Student: The target is YafO, an mRNA interferase toxin from Escherichia coli: MRVFKTKLIRLQLTAEELDALTADFISYKRDGVLPDIFGRDALYDDSFTWPLIKFERVAHIHLANENNPFPPQLRQFSRTNDEAHLVYCQGAFDEQAWLLIAILKPEPHKLARDNNQMHKIGKMAEAFRMRF

The starting binder is a nanobody, numbered sequentially along its chain: EVQLVESGGGLVKPGGSLRLSCAASGFTFRFYDMAWFRQAPGKEREFVSAIDINGDTEYARSVKGRFTISRDNAKNSLYLQMNSLRAEDTAVYYCAAGGFWSDTLRSDEYEYWGQGTLVTVSS

Here is the predicted structure of the unmutated complex.
Amino acid sequence: MRVFKTKLIRLQLTAEELDALTADFISYKRDGVLPDIFGRDALYDDSFTWPLIKFERVAHIHLANENNPFPPQLRQFSRTNDEAHLVYCQGAFDEQAWLLIAILKPEPHKLARDNNQMHKIGKMAEAFRMRF
Amino acid sequence: EVQLVESGGGLVKPGGSLRLSCAASGFTFRFYDMAWFRQAPGKEREFVSAIDINGDTEYARSVKGRFTISRDNAKNSLYLQMNSLRAEDTAVYYCAAGGFWSDTLRSDEYEYWGQGTLVTVSS
């Protein structure tokens, strides 16, 4: 399993934070172990989602933090912990390839409706998925 | 076969200008981050400038404000406009291409490289 990172997410996180996030992501996708900081995981697929984001199957995971921890029993279904989202995609030809694209915070739902930013994210997913 | 071919180097006086070009072939140009690196004699290769697939740019501190990177995806070409040239800009300049998941400042993260074009800034 290979987990790639964009320049964008490398600028948003320290090397230590990104390594920890990557380890949690690997544990989650490979082994099915839900890390304490991961909540709901879903494709962007509502009526406001930018078309390239839908086409390239870009997804997001809700992230907990010290100010808004997920209750364990609601992590996979909670929408109330919306301070940060991990944006990612899977390869189109290599199901073992994953790209961590960005952290959307502090208002991830509003940021996901910024068509200029989401177009840039969609182009990164498209370029990744053309190779993987 | 991937090829990156630099051109536009030459001899120029301090304060002068040059425009470098890089012609790319053998890959889908619009899906790659592009960069310029340079190497002076006896020195390690160093980052000059990069432009990503979204058109966002980065510059080394030593060239910011004097150099302008650009790309033309329709022509599969990368450019570097170099103004206010100084003696310390003397180097072989290399065109490089890499995935956007690479650290654009690190030379070991670029997949494809040109042969370079020499820029000499001298009185």

How does it sit?

Tutor: Every structure and binding effect here is computed rather than measured. The nanobody sits mainly against the target helix spanning K120 to R131. In CDR1, its F31 lies against target E126, A127 and M130, and its Y32 hydrogen-bonds to target R131. In CDR2, I53 and N54 meet the helix around K120 to M124, while D52, D56 and E58 pair with target lysines K7 and K120. In CDR3, F100 and W101 cover a largely hydrophobic patch including target F4, L99, F128 and F132, and binder E111 forms a salt bridge with target R131.

Student: With that as the reference, what do F100P, L105T and D108S do together?

Tutor: The predicted effect is positive, so this candidate becomes the reference. Phenylalanine reaches target T6, L99, M124, A127 and F128, whereas proline keeps only A127. Positions 105 and 108 make no lasting contact before or after. Proline may stiffen the loop, but the contacts do not explain the gain, and no single substitution can take the credit.

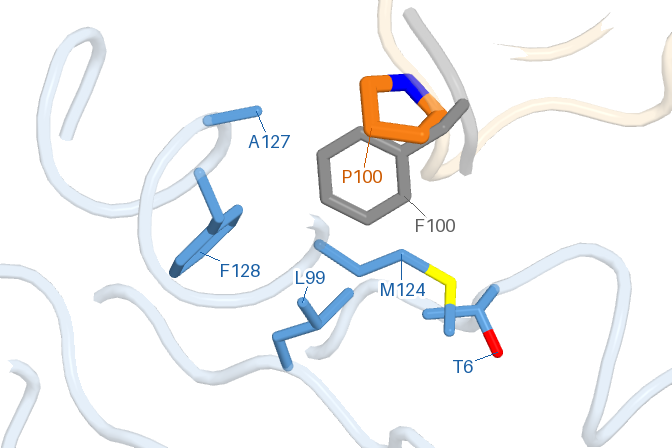
F100P is shown with the old side chain gray, the new one orange, and target T6, L99, M124, A127 and F128 blue. The close-ups each come from a single predicted structure, whose polar contacts are dashed; only those that persist from model to model count as bonds in the text.

Student: What about T104Y?

Tutor: Predicted binding is essentially unchanged, so the reference stays. Threonine only grazes target K7, and the larger tyrosine finds no stable partner.

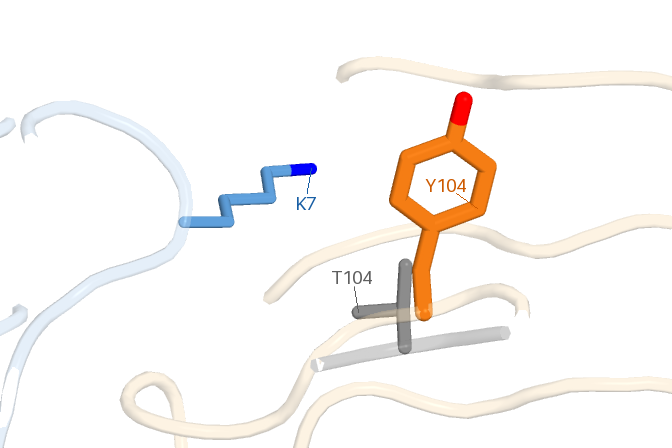
T104Y is shown beside target K7.

Student: And N54F, in CDR2?

Tutor: It is level by the score and is not kept. Asparagine rests against target K120, and the ring extends to K123 and M124. However, binder I53 loses its packing against those same residues, so the neighbors may simply trade contacts.

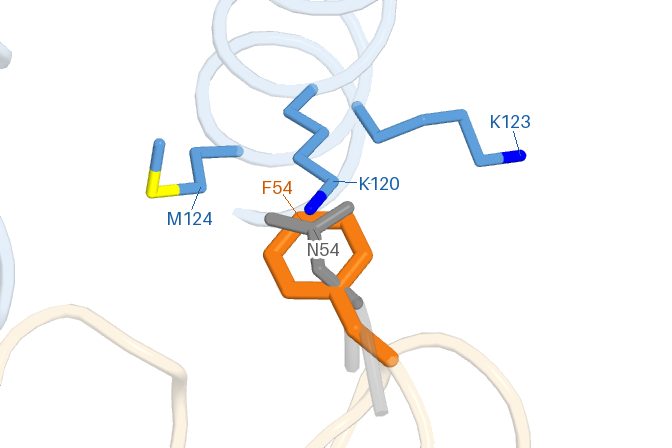
N54F appears with target K120, K123 and M124.

Student: How does T28D fare?

Tutor: The predicted effect is probably negative, and it is set aside. Threonine has no regular partner, and aspartate only brushes target M130. Contacts appear elsewhere, but binder R30 loses a salt bridge it makes with target E126 in the reference, perhaps because the new negative charge diverts it.

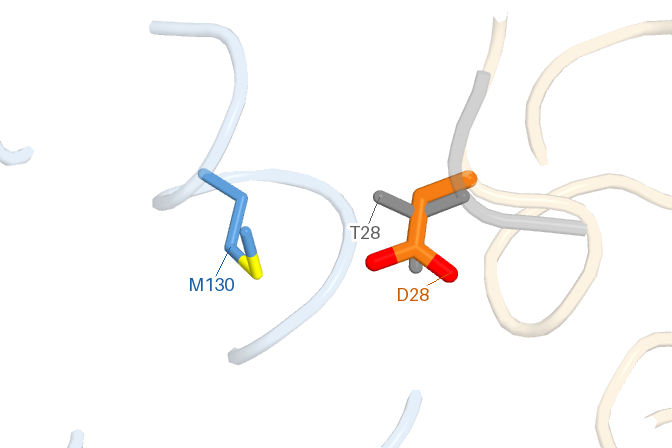
T28D is drawn near target M130.

Student: What if that arginine itself changes, with R30H?

Tutor: That is predicted to diminish binding, so arginine stays. The salt bridge to target E126 disappears with nothing in its place. Histidine, shorter and mostly uncharged, presumably lacks both the reach and the attraction.

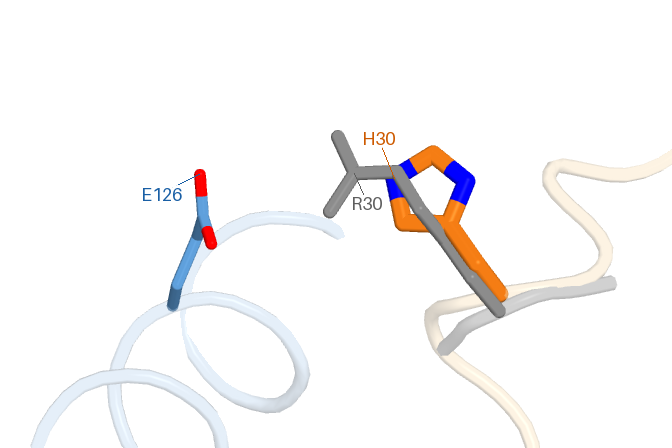
R30H is shown with target E126.

Student: How about D52E, N54Q and W101Y together?

Tutor: This candidate is predicted to bind far worse. In the reference, binder D52 pairs with target K7, N54 touches target K120, and W101 nestles among target F4, A127, F128, R131 and F132. The candidate cannot be placed reliably, so its contacts cannot tell us which substitution is responsible.

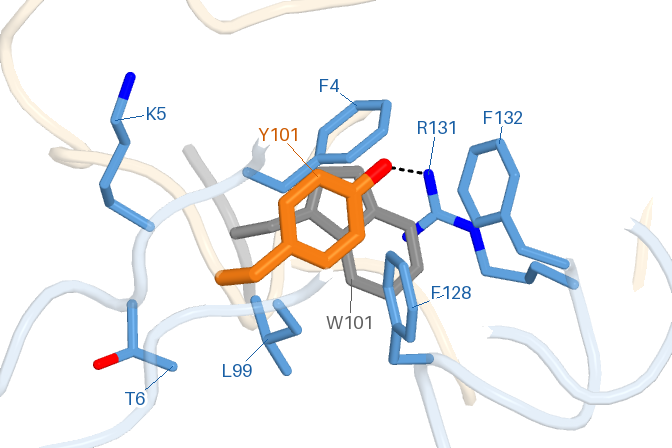
W101Y appears with target F4, F128, R131, F132 and nearby residues.

Student: And N54W, W101I and E111Q?

Tutor: The predicted effect is again strongly negative, with no trustworthy binding arrangement. The candidate enlarges the residue beside target K120, removes the broad tryptophan ring, and neutralizes the charge paired with target R131. Any of these could contribute, and none is kept.

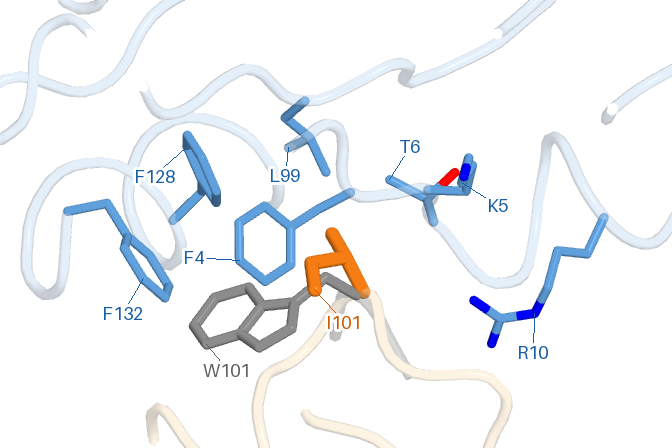
W101I is drawn with target residues including F4, R10, F128 and F132.

Student: What do F31H, N54L and T104A do?

Tutor: Their combined predicted effect is neutral, leaving the reference in place. Histidine covers target E126, A127 and M130 as phenylalanine does, leucine still meets target K120, and alanine gives up only a glancing touch on target K7. New polar contacts between CDR3 and target K7 and R10 bring no net gain.

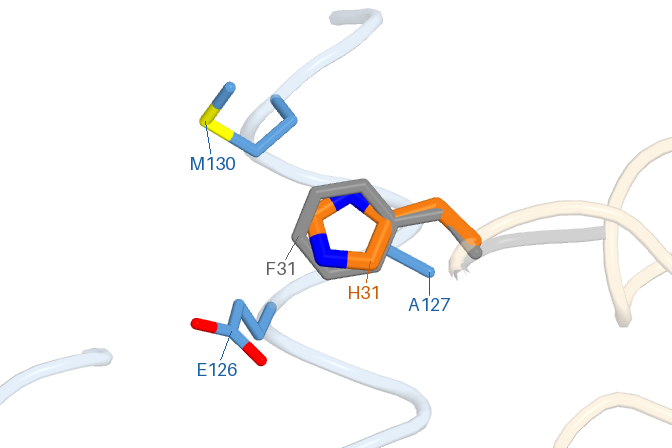
F31H is shown against target E126, A127 and M130.

Student: What happens with P100V?

Tutor: It is predicted to bind about equally well, so proline remains. Valine touches target M124 as well as A127, while binder W101 loses contact with A127. Proline's rigid ring therefore seems dispensable when another compact, nonpolar residue replaces it.

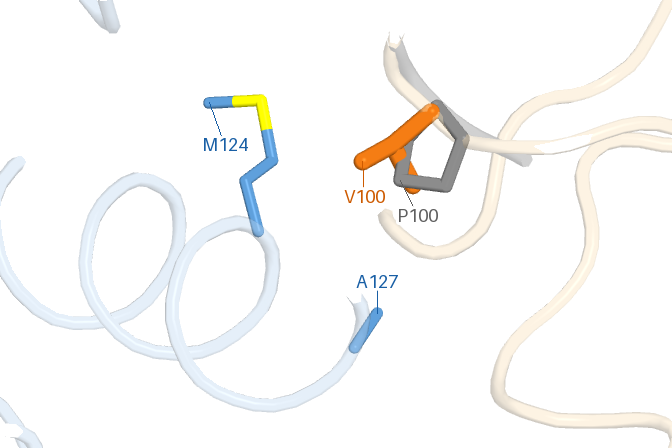
P100V appears beside target M124 and A127.

Student: And F31I?

Tutor: The modelled interface improves, and this becomes the reference. Isoleucine keeps the packing against target A127 and M130 but leaves E126. A smaller aliphatic group may fit that nonpolar spot without crowding the glutamate that binder R30 uses.

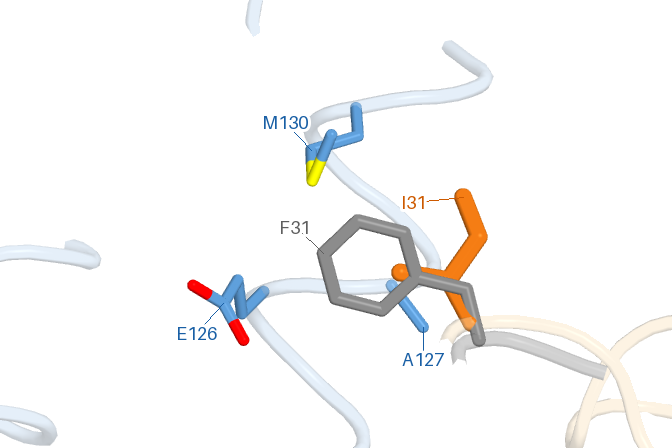
F31I is drawn with target E126, A127 and M130.

Student: How does N54F behave on this reference?

Tutor: Predicted binding again holds steady, and asparagine stays. The ring reaches beyond target K120 to K123 and M124. In exchange, binder I53 loses its backbone hydrogen bond to K123 and its contact with M124, and binder D56 loses its salt bridge to K120. The gains and losses plausibly cancel.

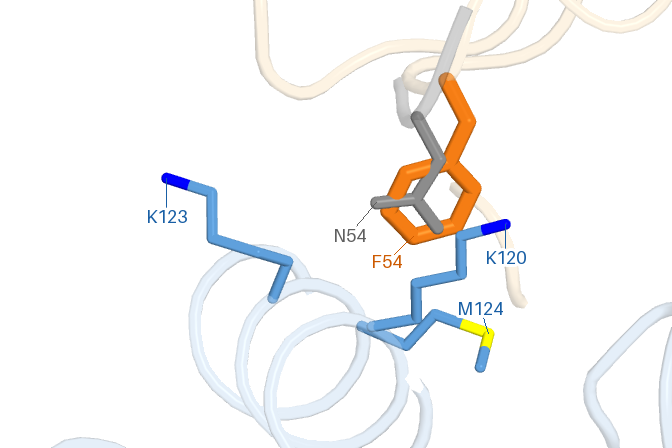
N54F is shown alongside target K120, K123 and M124.

Student: And N54L alone?

Tutor: It is inferior by the score. Leucine touches target M124 as well as K120, but the same hydrogen bond and salt bridge vanish, and binder R30 approaches the like-charged target K123. Phenylalanine brings those costs too, so perhaps leucine's smaller surface repays less of them here.

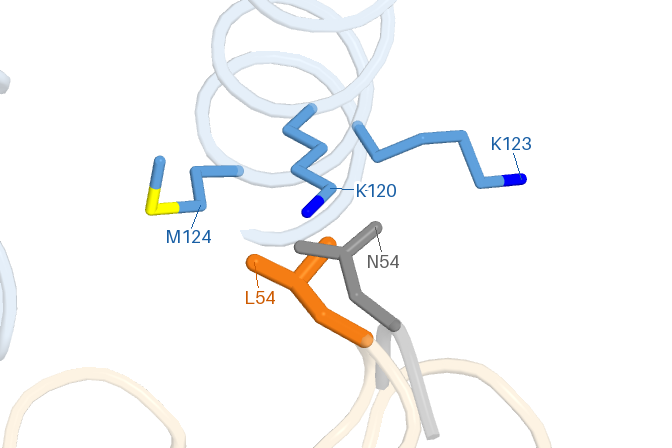
N54L appears with target K120, K123 and M124.

Student: Suppose N54L comes with P100V and T105L?

Tutor: The prediction is about level with the reference, which stays. L54 meets target K120 and K123, with the same polar losses. V100 retains target A127 but lacks the M124 contact and backbone hydrogen bond to target K7 that proline makes in this reference. Position 105 remains unengaged. These contacts do not explain why the combination escapes the penalty of N54L alone.

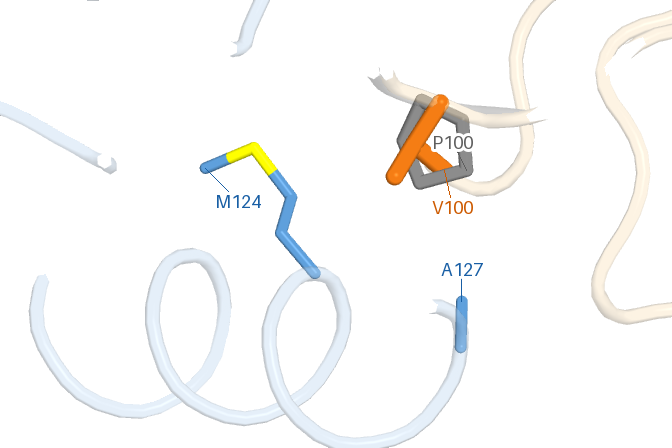
P100V is drawn near target M124 and A127.

Student: What about Y32E, P100L and Y112Q?

Tutor: The modelled interface deteriorates sharply. Position 32 swaps a hydrogen bond to target R131 for a salt bridge, and position 112 has no partner either way. L100 abandons proline's contacts with target K7, M124 and A127 for R131, while binder W101 loses target R131 and F132. Displacing the tryptophan may be the cost, though the substitutions cannot be judged separately.

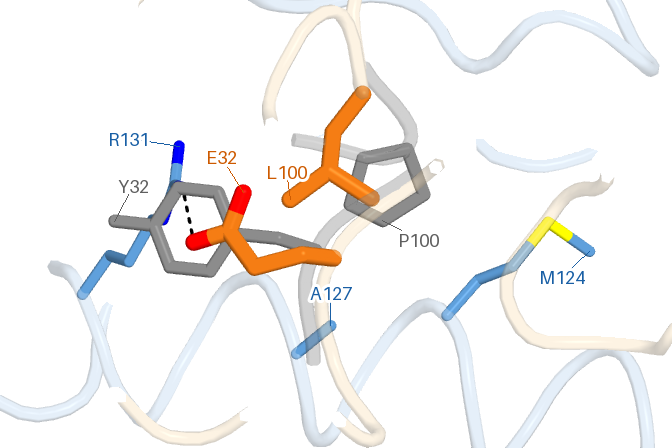
P100L and Y32E are shown with target M124, A127 and R131.

Student: What does W101Y do by itself?

Tutor: It is predicted to diminish binding greatly, so tryptophan stays. Tyrosine keeps target F4 and F132 and hydrogen-bonds to R131, but loses the packing against A127, F128 and R131. Binder D52 and I53 also lose contacts. This suggests that the larger indole ring fills the patch and steadies the wider interface.

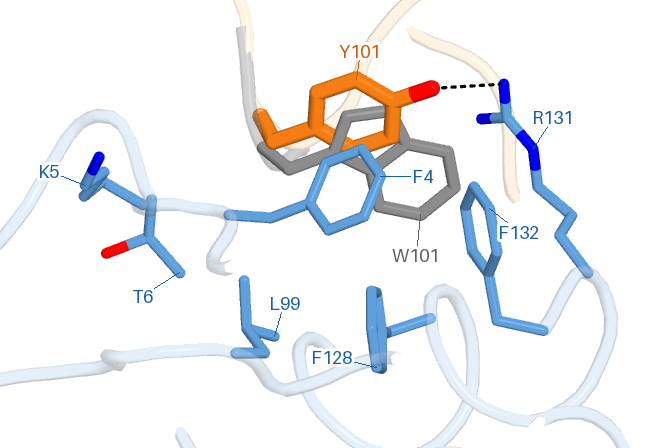
W101Y appears among target residues including F4, F128, R131 and F132.

Student: And R30H, now that I31 is its neighbor?

Tutor: This candidate is predicted to bind worse and is dropped. Histidine merely skims target E126 where arginine forms a salt bridge, and binder D56 loses its pairing with target K120. The same outcome in both backgrounds supports a need for arginine's charge and length.

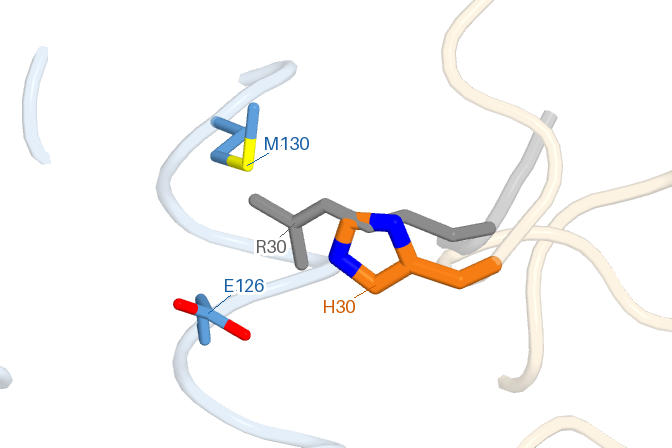
R30H is drawn beside target E126 and M130.

Student: What about Y110Q?

Tutor: It is predicted to boost binding and joins the reference. Neither residue holds a contact with the target, so the effect is presumably indirect, perhaps through loop shape. Binder E109 gains a salt bridge to target R10, binder E58 replaces D52 as the partner of target K7, and binder R30 adds packing against target M130. Binder I53 does lose its backbone hydrogen bond.

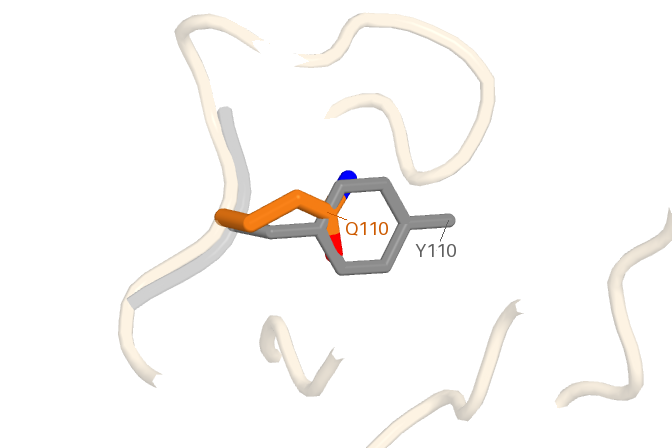
Y110Q is shown with no target residue near enough to draw.

Student: Which design is best overall?

Tutor: The one carrying F31I, F100P, L105T, D108S and Y110Q, which has a confidently modelled interface and is predicted to bind far better than the start: EVQLVESGGGLVKPGGSLRLSCAASGFTFRIYDMAWFRQAPGKEREFVSAIDINGDTEYARSVKGRFTISRDNAKNSLYLQMNSLRAEDTAVYYCAAGGPWSDTTRSSEQEYWGQGTLVTVSS

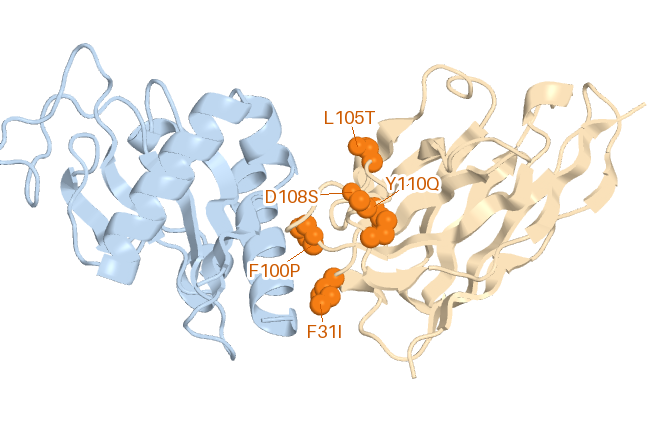
The whole final complex shows the target in pale blue and the binder in pale orange, with side chains that differ from the start as orange spheres.

Student: So what does this target want from a binder?

Tutor: The predictions favor tryptophan at binder position 101, against target F4, F128, R131 and F132. Around it they favor compact nonpolar residues: proline or valine at 100, and isoleucine at 31 against target A127 and M130. At the rim they favor complementary charges, with binder R30 facing target E126, and binder D56, E58, E109 and E111 facing target K120, K7, R10 and R131 respectively, although only R30 is tested alone. Glutamine is preferred to tyrosine at 110, outside direct contact.

They argue against shrinking W101, putting histidine at 30, and probably placing aspartate at 28. Hydrophobic residues at 54 bring no predicted gain, apparently because their extra packing tends to cost neighboring contacts.